# Exploring a nanobody interface with a BMC domain protein

The target is a BMC domain-containing protein from Acetomicrobium.

Target sequence: MALQWELIIAPSVSCKRIIKNRIRRGISSKEDQELLDSVKWGAVLILQGMVAQTIAAVDIATDIASVEAFEVMGNCPQHMPAVAIVGAVAEVERALEALKGGGKLQ

Starting nanobody, numbered sequentially along the chain: ELQLVESGGGLVQAGGSLTVSCAASGFTVSDNTMHWSRQAPGKERELVATISAFGYTAYADTVKGRFTISRDNAKNTLYLQMNSLKPEDTAMYYCARESAGPNGALYWGQGTQVTVSG

All structures and effects on binding described here are computed predictions, not measurements.

## Step 1: A53→K + F54→R

Both swaps put positive charge into the binder's CDR2 loop. There, the backbone of A53 hydrogen bonds to target E93, and F54 rests against target helix residues E93 and E97.

Relative to the starting design, our first lead, the pair seems to disfavor complex formation in the prediction. No reliable bound arrangement emerges. Positive charge beside glutamates looks attractive, but the long side chains may not fit, and neither swap can be blamed alone.

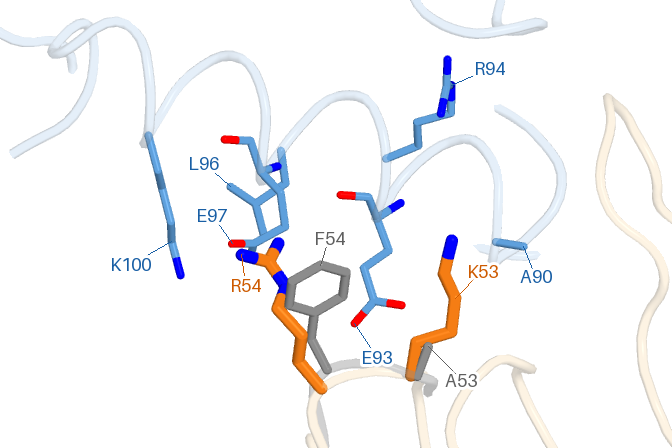
A53→K + F54→R overlaid on the earlier pose near target E93, R94 and E97, with old side chains gray, new ones orange and target residues blue. Throughout, dashed lines are the polar contacts of just the one model drawn; the text counts only contacts that most of the models share.

## Step 2: G101→K

G101, in the binder's CDR3, makes a backbone hydrogen bond to target E91. Lysine adds a long, positive side chain.

By the model's reckoning, the G101→K variant is a weaker binder than the current lead. Its position on the target is uncertain. Glycine allows close approaches and unusual backbone angles, which may matter more here than a possible salt bridge.

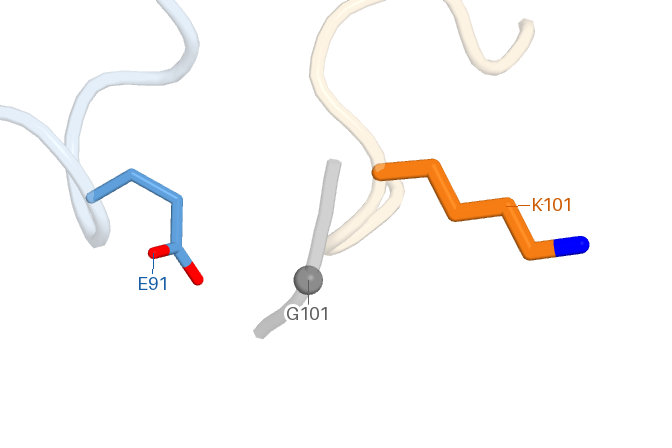
Binder swap G101→K beside target E91.

## Step 3: A53→L

This swap enlarges CDR2's A53, whose backbone bonds to target E93, without adding charge.

A53→L seems to diminish predicted affinity. The model cannot place the variant with confidence. A plausible reading is that a larger side chain is hard to accommodate where the backbone comes so close to the target helix.

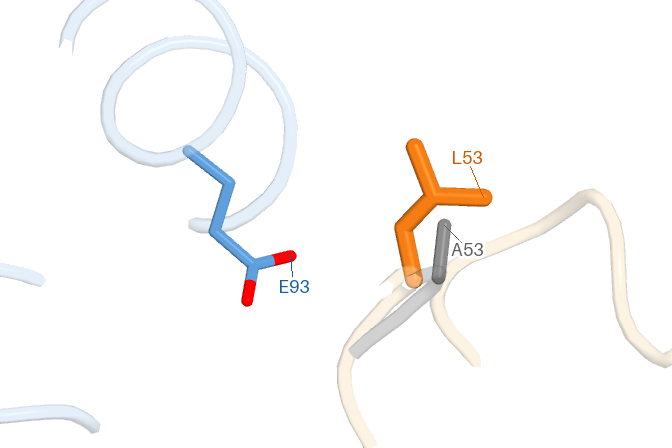
Binder swap A53→L beside target E93.

## Step 4: G55→R

Arginine replaces G55, a CDR2 residue with no consistent contact with the target.

Relative to the current lead, G55→R probably binds worse, according to the prediction. There is no dependable pose, and contacts do not explain the loss. Glycine may help the loop turn so that its neighbors, F54 and Y56, can reach the target.

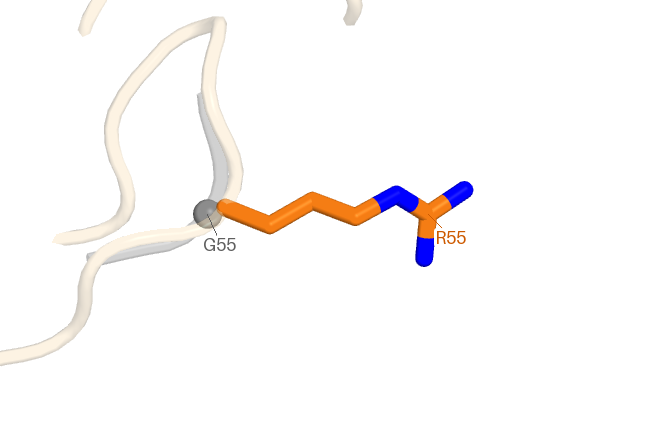
Binder swap G55→R, with no target residue near enough to show.

## Step 5: P102→I

P102 in CDR3 lies against S66, in a target loop. Isoleucine keeps the position nonpolar but removes proline's constraint on the backbone.

Relative to the current lead, P102→I seems to leave modelled complex formation unaffected, and it is not kept. I102 only grazes target E91, while binder E98 and A100 gain packing against target A90. These gains may offset the lost contact with target S66.

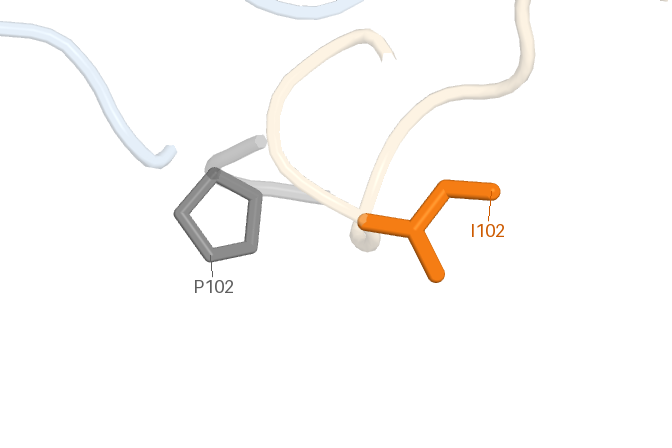
P102→I, with the old binder overlaid on the new pose and no target residue close enough to draw.

## Step 6: E98→R + G101→N

In CDR3, E98 hydrogen bonds to the backbone of target V89 and A90 and also leans on V89. Binder G101 bonds through its own backbone to target E91.

The model rates the double variant a weaker binder than the current lead. It finds no convincing complex. Backbone NH groups at the start of a helix suit a carboxylate, so arginine is probably a poor substitute for E98, although losing G101 could also account for the result.

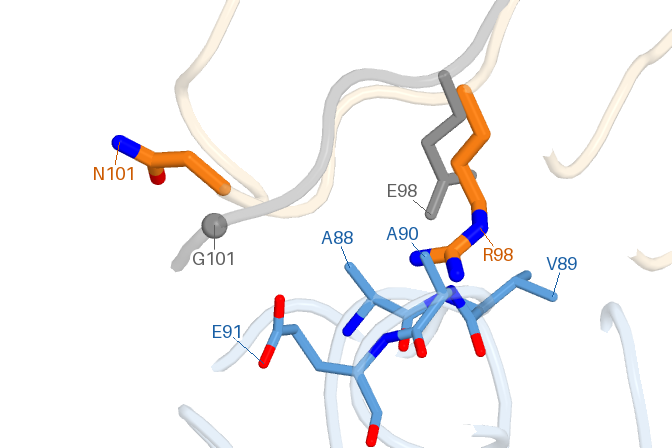
E98→R + G101→N overlaid on the earlier pose, with target A88, V89, A90 and E91.

## Step 7: F54→W + Y56→P

Two CDR2 aromatics change together. F54 touches target E93 and E97, while Y56 covers target strand residues L7 and I9 and hydrogen bonds to target K100.

F54→W + Y56→P seems to lower computed affinity. The new contacts cannot be read reliably. Proline gives up tyrosine's ring and hydroxyl and restricts the backbone, a likely cost, but tryptophan's bulk may contribute too.

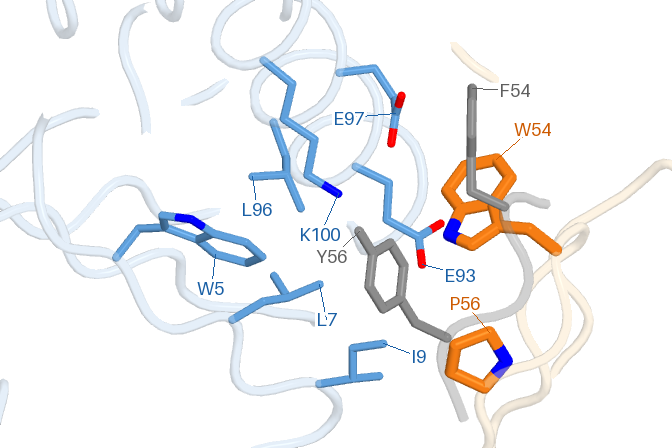
F54→W + Y56→P among target residues including L7, I9, E93, E97 and K100.

## Step 8: G101→H

Histidine now replaces the CDR3 glycine whose backbone bonds to target E91.

G101→H is expected to bind worse than the current lead. The variant has no well-defined place on the target. Since histidine and lysine differ in shape and chemistry, the shared problem is probably the loss of glycine itself.

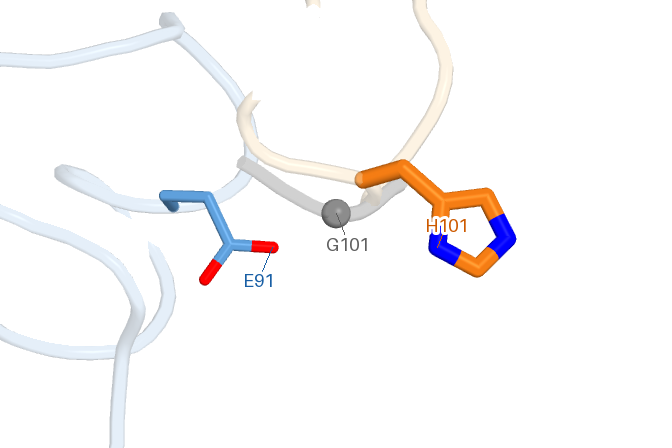
Binder swap G101→H next to target E91.

## Step 9: T33→L + G104→R

T33 in CDR1 sits against target V89, and G104 in CDR3 makes a backbone hydrogen bond to K40 in a target loop. Both swaps add bulk.

Relative to the current lead, the pair is predicted to disfavor complex formation. No trustworthy pose results. Leucine may be too large for its site, or arginine may crowd the target and repel its K40; this step cannot separate the two.

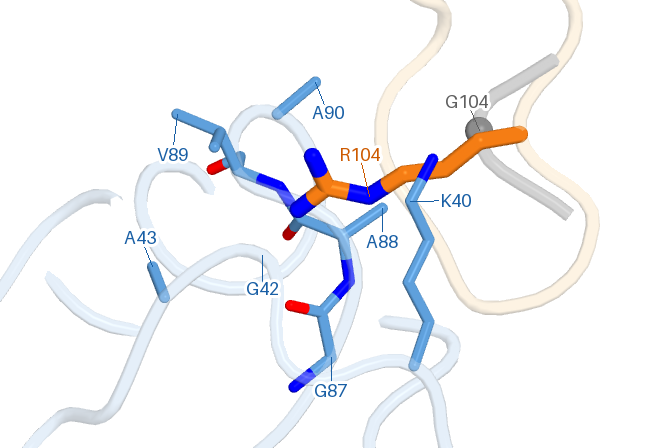
G104→R overlaid on the earlier pose near target K40, A88 and V89.

## Step 10: A105→P

A105 lies in CDR3 and makes no lasting contact with the target. Proline limits the angles its backbone can take.

By the model's reckoning, the A105→P variant binds more weakly than the current lead. Its placement is unresolved, so contacts offer no explanation. Proline may bend CDR3 out of the shape that meets the target.

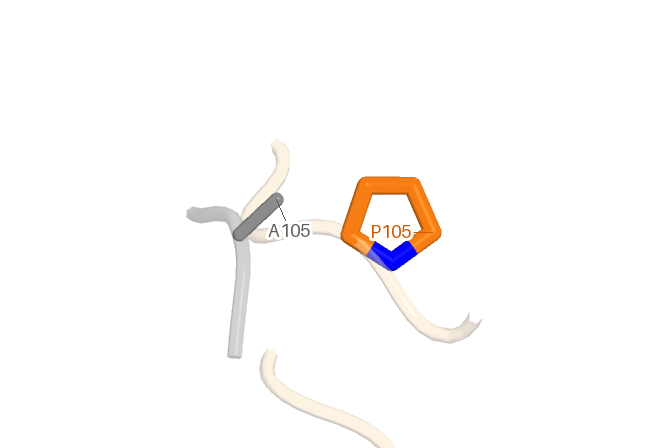
Binder swap A105→P, with no target residue within drawing distance.

## Step 11: Y56→A + G104→K

CDR2's Y56 contacts target L7, I9 and K100, and the backbone of CDR3's G104 bonds to target K40. One side chain shrinks while the other grows.

Y56→A + G104→K seems to diminish modelled affinity, so the starting design remains the lead. The model settles on no clear complex. Alanine probably cannot replace the tyrosine's packing and hydrogen bond, and lysine may be unwelcome beside target K40. Either could be responsible.

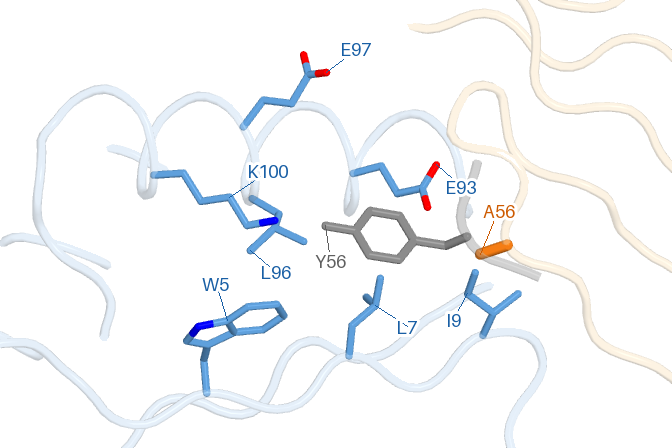
Y56→A with nearby target residues including W5, L7, I9, L96 and K100.

## Step 12: S52→L + S99→E

S52 in CDR2 hydrogen bonds to target E93, whereas S99 in CDR3 has no stable partner on the target.

Relative to the current lead, the pair probably binds better, the model suggests, and both swaps are carried forward. L52 trades the hydrogen bond for packing against target I9 and E93, while E99 just brushes target A90. Elsewhere, binder T33 gains contact with target A90 and a hydrogen bond to E93, and binder H35 meets target V89.

Leucine plausibly fills space between the target's strand and helix, burying nonpolar surface that serine cannot cover. Still, the swaps arrive together, so the credit belongs to the pair.

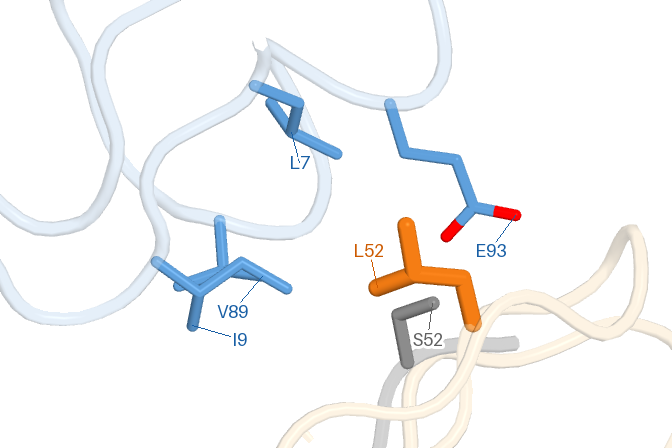
S52→L among target L7, I9, V89 and E93.

## Step 13: A58→M + G101→Y

In the new lead, CDR2's A58 touches target I9, and CDR3's G101 retains its backbone bond to target E91. Both receive much larger side chains.

Relative to the current lead, the pair seems to strongly disfavor complex formation in the model. No credible binding geometry appears. Losing G101 fits the earlier setbacks at that position, so methionine's own effect remains unknown.

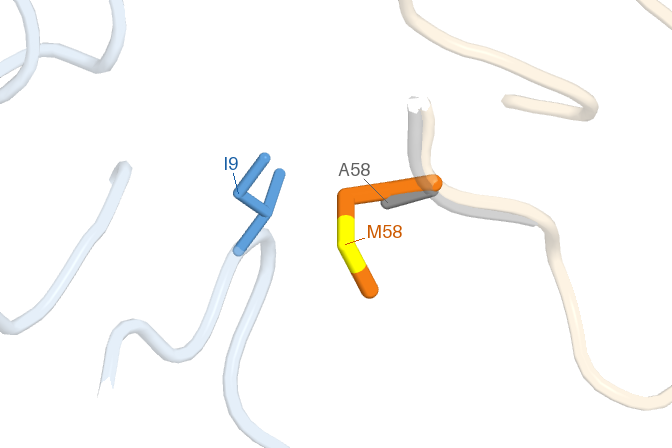
A58→M overlaid on the earlier pose beside target I9.

## Step 14: G104→I

In the current lead, CDR3's G104 makes only glancing contact with target A88. Isoleucine adds a branched, nonpolar side chain.

By the model's reckoning, the G104→I variant is a far weaker binder than the current lead. Its contacts are too uncertain to describe. This lone swap suggests that the position needs glycine's small size or backbone freedom, however little it touches.

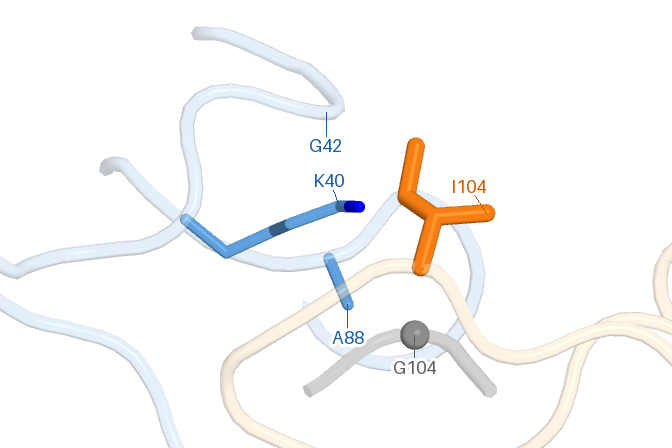
G104→I overlaid on the earlier pose near target K40, G42 and A88.

## Step 15: T33→V

CDR1's T33 now nestles against target V89 and A90 and hydrogen bonds to target E93. Valine has nearly the same shape, with a methyl in place of the hydroxyl.

T33→V seems to greatly enhance predicted affinity, and the variant becomes the lead. V33 keeps the packing against target V89 and A90 and loses the hydrogen bond. Burying a hydroxyl means stripping away its water, and that bond may not have repaid the cost. A methyl likely suits this nonpolar patch better, without the extra reach of the leucine in step 9.

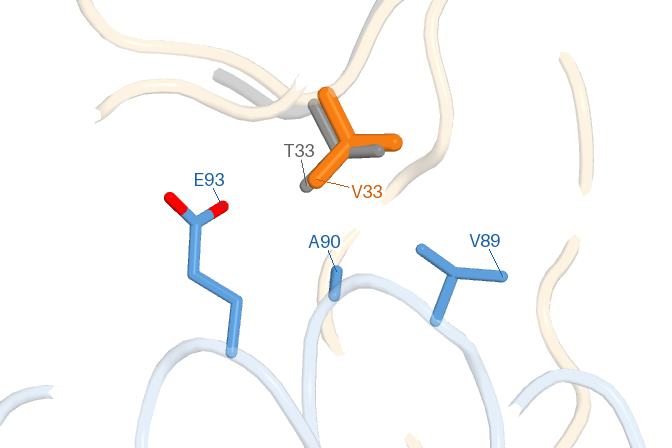
T33→V beside target V89, A90 and E93.

## Step 16: F54→G + A100→L

In the current lead, CDR2's F54 lies against target E93 and L96, and its backbone bonds to E93. CDR3's A100 only skims target E91 and R94.

Relative to the current lead, the pair is predicted to bind better, and both swaps are kept. G54 preserves the backbone bond, and L100 settles against target A90. Binder Y56 leaves target I9, gains packing with target W5 and L96, and recovers its hydrogen bond to target K100.

Removing the phenyl ring may give the tyrosine room, while leucine may bury more of the helix surface. Neither swap is tested alone, so their shares are unknown.

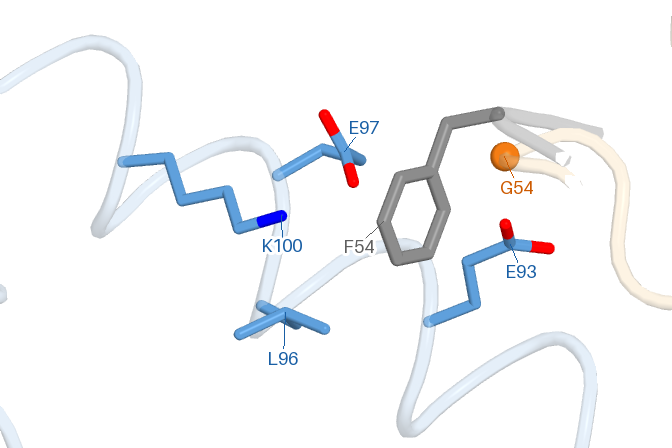
F54→G near target E93, L96, E97 and K100.

## Step 17: A53→N

CDR2's A53 still bonds to target E93 through its backbone. Asparagine brings a somewhat larger, polar side chain.

Relative to the current lead, A53→N seems to disfavor computed complex formation, and it is dropped. N53 keeps the same bond and adds no contact, so the contacts do not explain the decline. Taken with the lysine and leucine variants, it suggests that this position prefers a small residue.

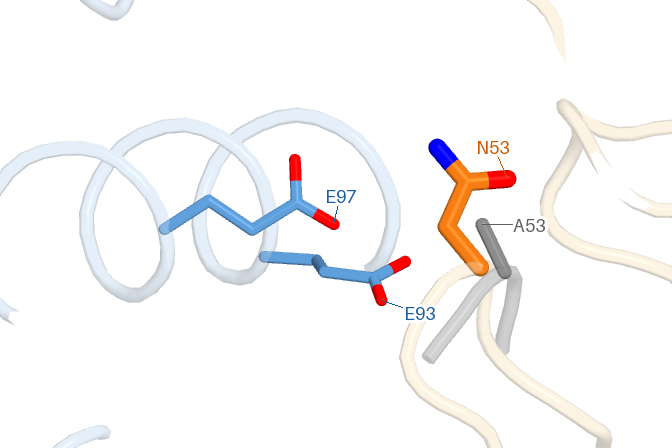
A53→N beside target E93 and E97.

## Step 18: G54→K + G104→M

Two binder glycines gain long side chains. G54 in CDR2 has a backbone bond to target E93, and G104 in CDR3 lightly touches target A88.

The model judges this variant a weaker binder than the current lead, which stays in place. K54 keeps the backbone bond and reaches target E97, while M104 presses against target K40, A88 and V89. The added contacts do not account for the loss. They may come at the price of loop strain, consistent with the other replacements of G104, though lysine could share the blame.

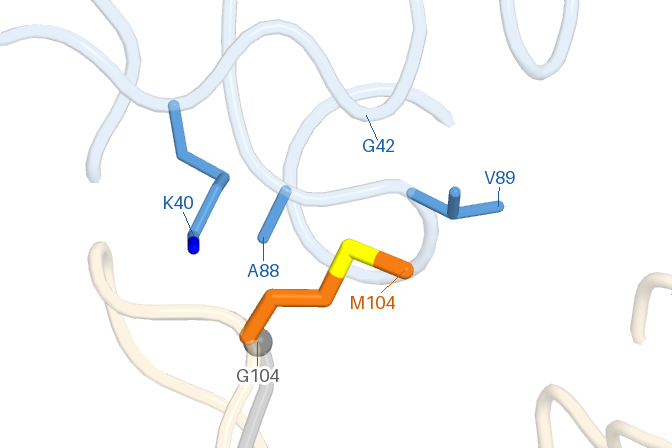
G104→M among target K40, G42, A88 and V89.

## The best design

The best design is the one from step 16, carrying T33→V + S52→L + F54→G + S99→E + A100→L. It is predicted to bind far better than the start, and its interface is modelled with confidence.

Final sequence: ELQLVESGGGLVQAGGSLTVSCAASGFTVSDNVMHWSRQAPGKERELVATILAGGYTAYADTVKGRFTISRDNAKNTLYLQMNSLKPEDTAMYYCAREELGPNGALYWGQGTQVTVSG

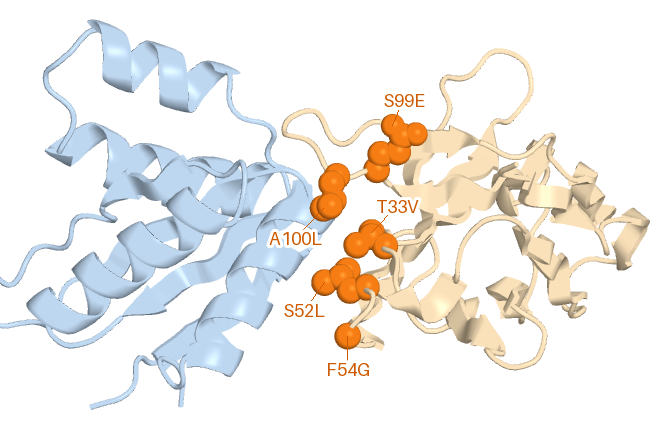
The whole final complex, with the target pale blue, the binder pale orange and side chains that differ from the start as orange spheres.

## What this target wants from a binder

The predictions favor well-fitted nonpolar side chains over target V89, A90 and I9. Valine at binder position 33 has the clearest support, while L52 and L100 each arrive within a favorable pair. Binder T50 and A58 also cover target I9, and binder Y56 offers a ring to target W5, L7 and L96 and a hydrogen bond to target K100.

The favored polar contacts lean heavily on backbone atoms. Binder E98 bonds to the backbone of target V89 and A90, although it, like Y56, is only ever replaced alongside another swap. Small binder residues present their own backbones to target glutamates: A53 and G54 to E93, and G101 to E91. Binder position 102 appears more forgiving, accepting proline or isoleucine.

The predictions argue against enlarging binder A53, replacing G55, G101 or G104, or putting proline at 105. Every variant that adds lysine or arginine also fares worse, despite the target's acidic helix. What they favor is snug hydrophobic packing, with small residues wherever the loops turn or approach the target closely.